Mutating a nanobody against austinoid biosynthesis cluster protein S

The target is austinoid biosynthesis cluster protein S from Aspergillus: MSIRERLLATVSRYIAAYNEFDPSAMKTVRTVSCLTHGIAPTCKFTQSVEEHTKHMMLSRGVFRSVNASIVDDGTTVVDEGSRKVVVKVKLRCETIVGPYENEAMFIMAMDEEGTLVDGIFQFLDTACFRQFQGRLEEAHVSRD

The starting nanobody, numbered sequentially along its chain: EVQLVESGGGLVQAGGSLRLSCVASGITFSGNENAWYRQPPGNERDWVATIWLEVKLYADSVKGRFTVSRDNAKNTLYLQMNSLEPEDTATYYCWDQNNRIWGQGTLVTVSS

Folding the sequences together gives this model.
Amino acid sequence: MSIRERLLATVSRYIAAYNEFDPSAMKTVRTVSCLTHGIAPTCKFTQSVEEHTKHMMLSRGVFRSVNASIVDDGTTVVDEGSRKVVVKVKLRCETIVGPYENEAMFIMAMDEEGTLVDGIFQFLDTACFRQFQGRLEEAHVSRD
Amino acid sequence: EVQLVESGGGLVQAGGSLRLSCVASGITFSGNENAWYRQPPGNERDWVATIWLEVKLYADSVKGRFTVSRDNAKNTLYLQMNSLEPEDTATYYCWDQNNRIWGQGTLVTVSS
């Protein structure tokens, strides 16, 4: 298996684990030191594996299902030298306030073997996210 | 400059109530994951409650008594504390996970 094929297989396993929407599955595809970054200027974050696990638990209170798929529109980049893959990911979610869709660019860095994800950078459509957040607020889910 | 400033702490009798506030400047809470922690005298900082996108989680010791909330228009995180017990005596800290920033803390003392 070429290095390119190995890196793409690792991305595929990551997306499959993402779609299980289960912290145990997500731990099997990442290194213990993996950091997940949101890099959109109005929606920044950095999460360790443990912090991401807690975030997934929180997200189950809003998202009933998550479906992530790679968009193959010519934007995928594989850099074998740095063991990085850039993919566009379409997100389709069922939520407590109805459907939510978004798209994101994922920049994924792999470990030395190219078999585990060691870092993720995500840039999503923040206007789409803020509109969704507004739907949650209108439903008065956060009201005391 | 980025700051989280807690307020609303004080002395209260057991069974009483307090509402803590945490005002953020230099960052926006909206859409962020925010939490309250507390540090009892002479002890480590313990997790109390977390809020993200209208979802709330609580430590077992405070469930049913404490409510976390957020007013995005005021950029303010709240902790409503009811049925206070002496064991709730601590310095309470506001946390923004997205920017990894702590507030200065506000002291809550619950007398028996």

All structures and binding outcomes here are computational predictions, and none comes from an experiment.

1. The first trial makes T50→V + V55→A in CDR2 of the starting nanobody, which has no reliable placement on the target and so no contacts to describe. The pair comes out far ahead in the prediction and becomes the incumbent, the design that further mutations build on. Binder A55 rests against target L58 and G61, while V50 grazes target K54 and L58. A smaller residue at 55 may let the loop approach this helix, though the trial does not separate the mutations.

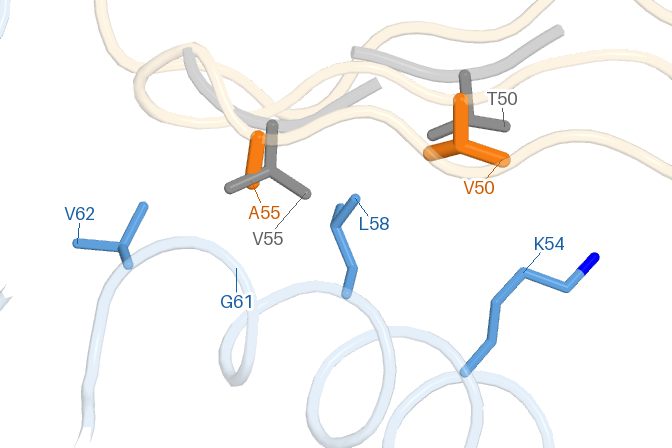
T50→V + V55→A beside target K54, L58, G61 and V62, with old side chains gray, new ones orange and target residues blue. Throughout, dashed lines are the polar contacts of just the one model drawn; the text goes by what most predictions agree on, which may be fewer bonds.

2. L57→D puts a charge in place of a CDR2 leucine that lies against target M57 and L58. The variant outperforms the incumbent in silico and is carried forward. D57 only brushes target L58, binder W47 leaves target K54, and binder Q97 loses a hydrogen bond to the target T46 backbone and its packing with E51. These losses do not explain the gain.

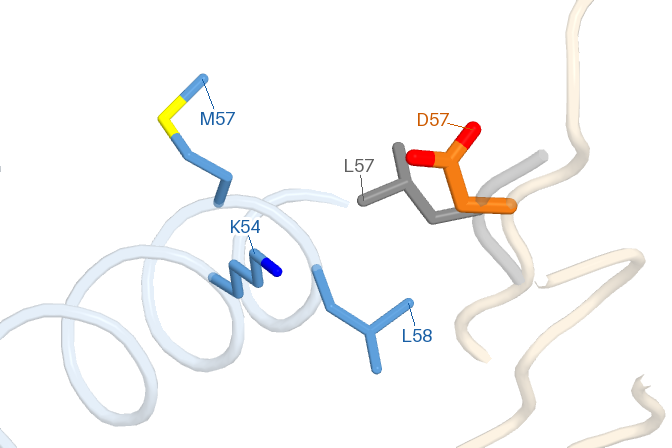
L57→D with target K54, M57 and L58.

3. E54→V replaces a CDR2 glutamate that leans on target H140. It comes out ahead in the prediction and is kept. V54 touches both L136 and H140 of the target, while binder W52 gains contact with target V62, and binder N98 with target F45. A compact nonpolar group probably suits the surface around L136 better than a carboxylate does.

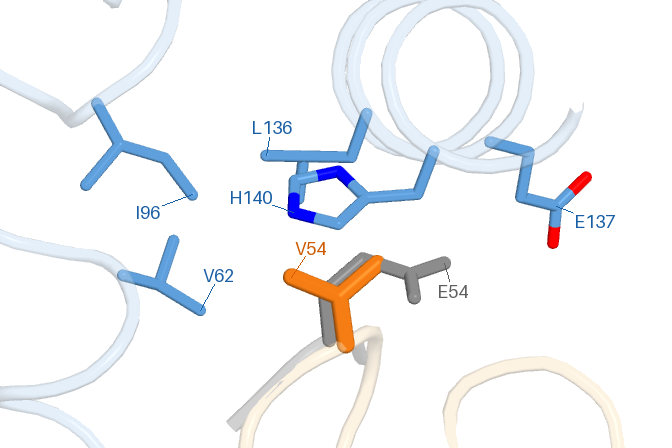
E54→V near target L136, E137 and H140.

4. S30→Y + W52→V alters two loops. In CDR1, S30 hydrogen-bonds to target Q133 and, through its own backbone, to R130; in CDR2, W52 spans target H55, L58, S59, V62 and F63. The pair underperforms badly in silico and is dropped. Y30 lies along target R130 and Q133 and bonds to the R130 backbone, but V52 reaches only H55 and L58. Binder E33 and A55 also lose contacts, although L53 picks up target F63. Losing the large ring is a plausible cause, but the tyrosine may contribute.

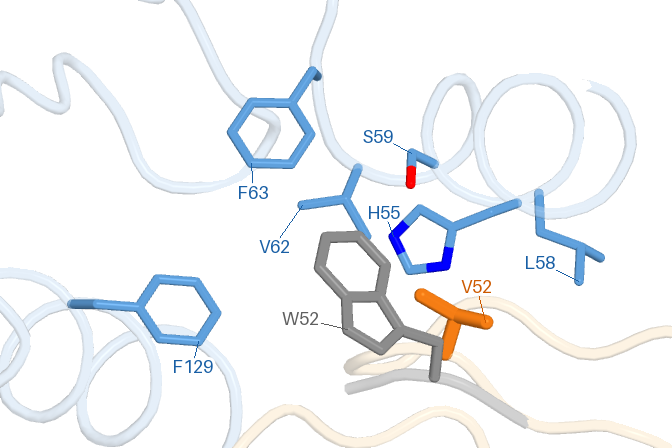
W52→V among target H55, L58, S59, V62 and F63.

5. W52→L changes only the tryptophan, with its broad footprint from target H55 to F63. Leucine comes out behind in the prediction, so the incumbent stands. L52 retains target H55, L58 and S59 but falls short of V62 and F63. Hydrophobic character alone appears insufficient without the reach of the indole ring.

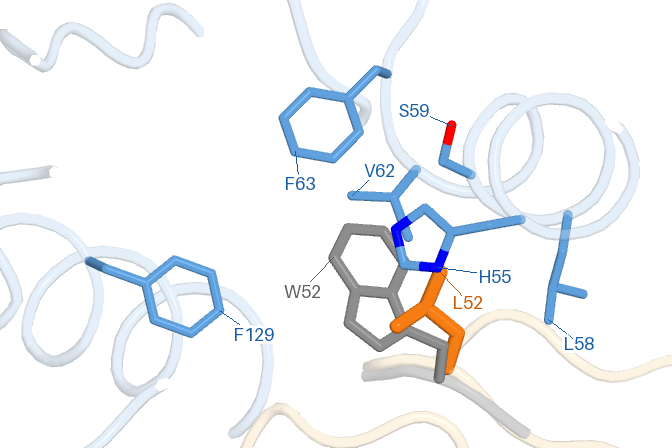
W52→L among target H55, L58, S59, V62 and F63.

6. S30→I + N98→S replaces the serine bonded to target R130 and Q133, along with a CDR3 asparagine that hydrogen-bonds to the target K44 backbone and touches F45. This combination underperforms in silico and is set aside. I30 meets target Q133 without either hydrogen bond, S98 keeps the K44 bond but loses F45, and binder V54 trades target H140 for V141. Either mutation could be responsible.

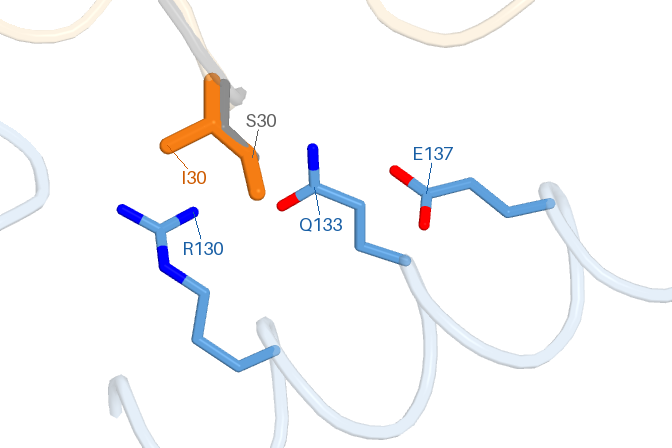
S30→I beside target R130, Q133 and E137.

7. F29→L shrinks a CDR1 residue that has no consistent contact with the target. The prediction is about level, and F29 stays. Leucine makes no lasting contact either, which probably explains the indifference.

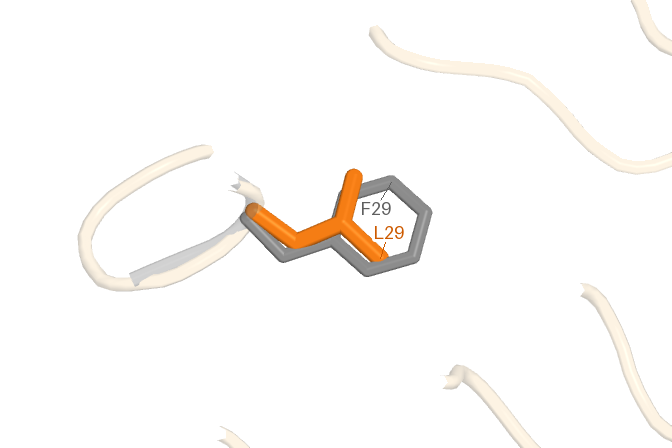
F29→L, with no target residue near enough to be shown.

8. E33→Y exchanges a CDR1 glutamate that hydrogen-bonds to target H55 and touches L58. It roughly ties with the incumbent in silico and is not adopted. Y33 lies against both target residues, and new hydrogen bonds join binder W52 to target H55 and binder Q97 to target Q47. Meanwhile W52 loses target V62, and binder N98 loses target F45. The gains and losses may cancel.

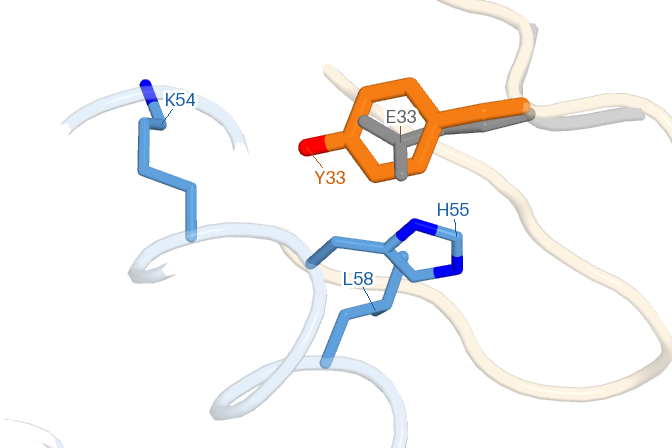
E33→Y with target K54, H55 and L58.

9. V50→T restores the starting residue where the incumbent's valine sits against target L58. Little changes in the prediction, and V50 remains. Threonine, similar in shape, makes the same contact. This suggests that V55→A supplies most of the gain in trial 1, although the reversion is tested in a later background.

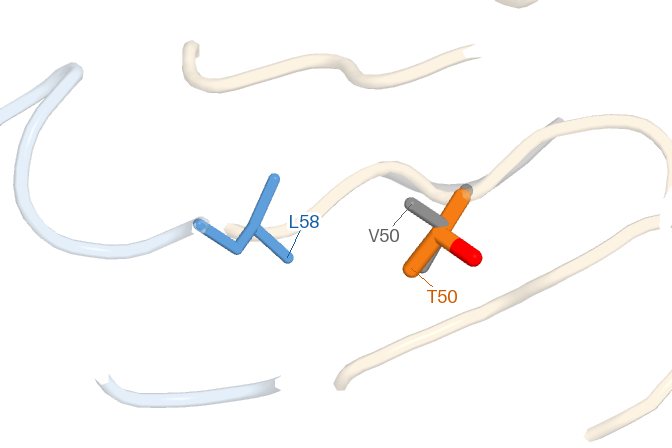
V50→T next to target L58.

10. G31→V + N98→R enlarges a CDR1 glycine that skims target F129, R130 and Q133, and the asparagine that engages target K44 and F45. The variant comes out behind in the prediction and is discarded. V31 presses on the residues that glycine only skims, and binder S30 rearranges its hydrogen bonds. R98 turns to the target P41 backbone and T42. Leaving K44 and F45 may be costly, but an effect of the valine cannot be excluded.

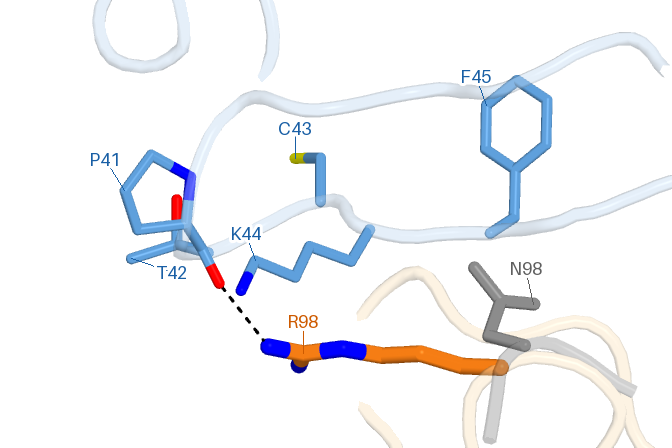
N98→R along target P41, T42, C43, K44 and F45.

11. W52→A leaves just a methyl group where the indole covers target H55, L58, S59, V62 and F63. In silico it underperforms by a wide margin, and tryptophan is retained. A52 scarcely reaches target H55 and L58, and the nanobody shifts: binder N32 and L53 move onto target F45, while binder S30 and E33 lose their bonds to target Q133 and H55, respectively. The ring seems to help set the orientation of the whole binder.

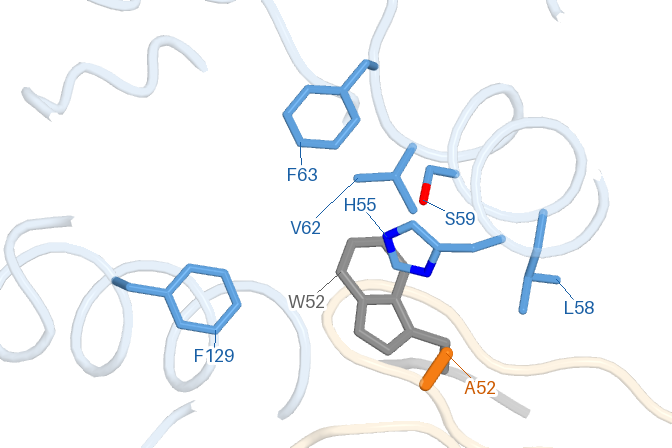
W52→A among target H55, L58, S59, V62 and F63.

12. W52→Q offers a flexible polar side chain to the same patch, from target H55 to F63. It comes out far behind in the prediction and is not kept. Q52 hydrogen-bonds to target H55 and touches L58, but loses the other contacts. A hydrogen bond apparently cannot replace broad aromatic packing here.

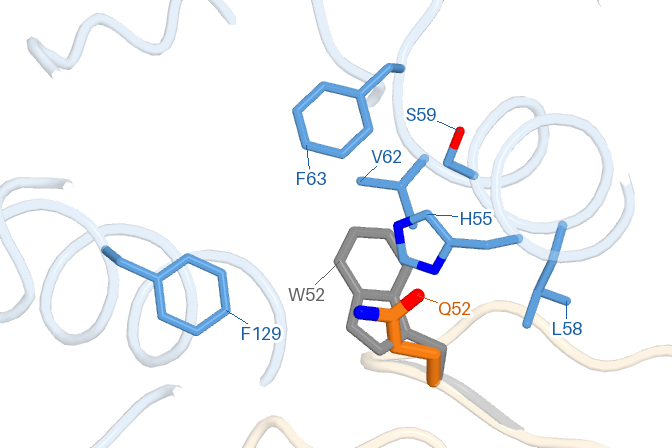
W52→Q among target H55, L58, S59, V62 and F63.

13. S30→R places a long, positively charged residue where serine bonds to target R130 and Q133. The result is about even in silico, leaving the incumbent in place. R30 gives up those bonds, lies against target Q133 and forms a salt bridge with E137. The charge pair may compensate, so the serine's hydrogen bonds look replaceable.

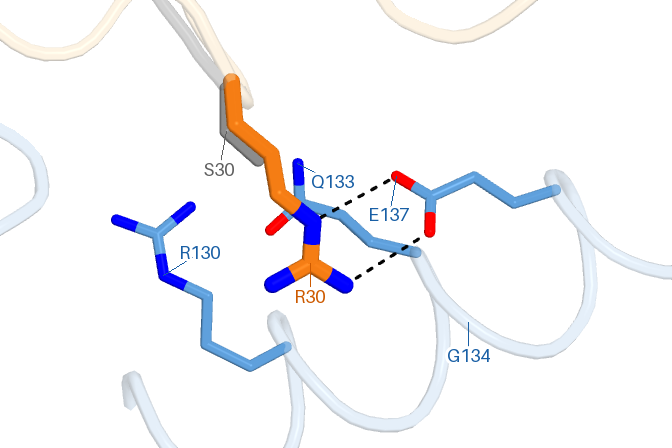
S30→R beside target R130, Q133, G134 and E137.

14. N98→I substitutes a branched hydrocarbon for the amide that bonds to the target K44 backbone and contacts F45. The mutant underperforms heavily in silico, so N98 stays. I98 touches target K44 but loses the hydrogen bond and F45, and binder W52 slips off target V62. Since trial 8 tolerates losing the same F45 and V62 contacts, the missing hydrogen bond or the branched shape is the likelier cause.

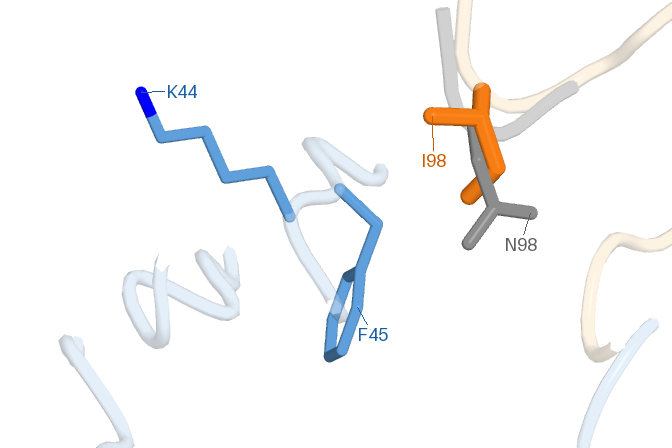
N98→I with target K44 and F45.

15. V50→A trims the CDR2 valine that contacts target L58. The two designs run about level in the prediction, and the incumbent is unchanged. A50 makes only glancing contact with L58, so close packing from this position seems to add little.

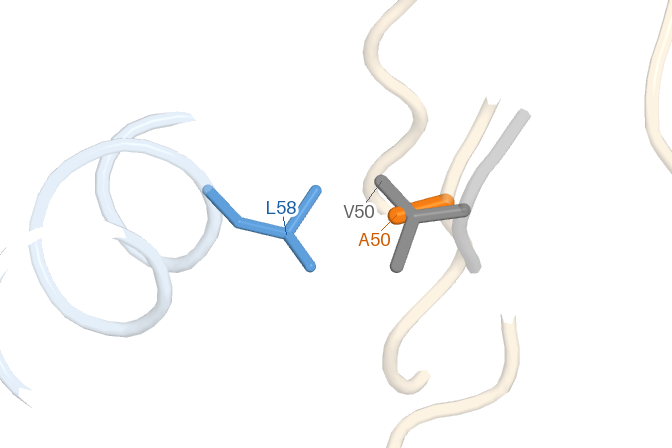
V50→A next to target L58.

16. L53→G removes a CDR2 side chain nestled among target V62, F129, Q133 and L136. It comes out far behind in the prediction and is rejected. The nanobody no longer has a dependable placement on the target. Leucine probably anchors the loop between two helical stretches, and glycine's flexibility may add to the damage.

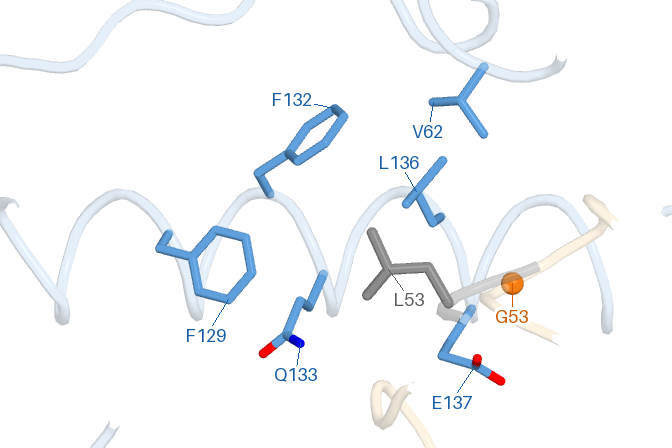
L53→G amid target V62, F129, Q133 and L136.

The best design overall carries T50→V + E54→V + V55→A + L57→D. It comes out far ahead of the start in the prediction, with a confidently modelled interface.

Its sequence: EVQLVESGGGLVQAGGSLRLSCVASGITFSGNENAWYRQPPGNERDWVAVIWLVAKDYADSVKGRFTVSRDNAKNTLYLQMNSLEPEDTATYYCWDQNNRIWGQGTLVTVSS

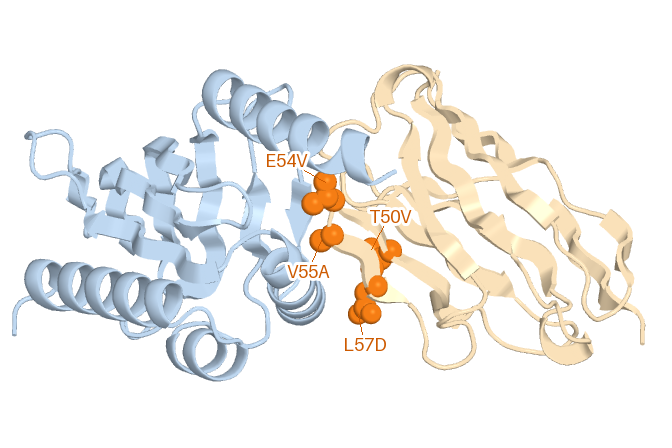
The final complex, with the target pale blue, the binder pale orange and side chains that differ from the start as orange spheres.

Against this target, the predictions favor a nonpolar CDR2 laid across the helices bearing target L58 and L136. Binder position 52 does best with the broad ring of tryptophan, and 53 appears to need a substantial hydrophobic side chain such as leucine. Beside them, the preferred residues are valine at 54 and, probably, a small alanine at 55. Aspartate is favored over leucine at 57, for reasons the contacts leave open.

Polar contacts surround this modelled core. In CDR3, binder N98 bonds to the target K44 backbone, Q97 bonds to target E51, and R100 both pairs with E51 and bonds to the T46 backbone. Binder framework residue N72 bonds to target E137. Of these binder positions only 98 is tested, and asparagine fares best there.

Binder positions 29, 30, 33 and 50 accept the single substitutions tried without a clear predicted gain. The changes to avoid, according to the predictions, are shrinking W52, stripping the side chain from L53 and putting a branched hydrophobic residue at 98.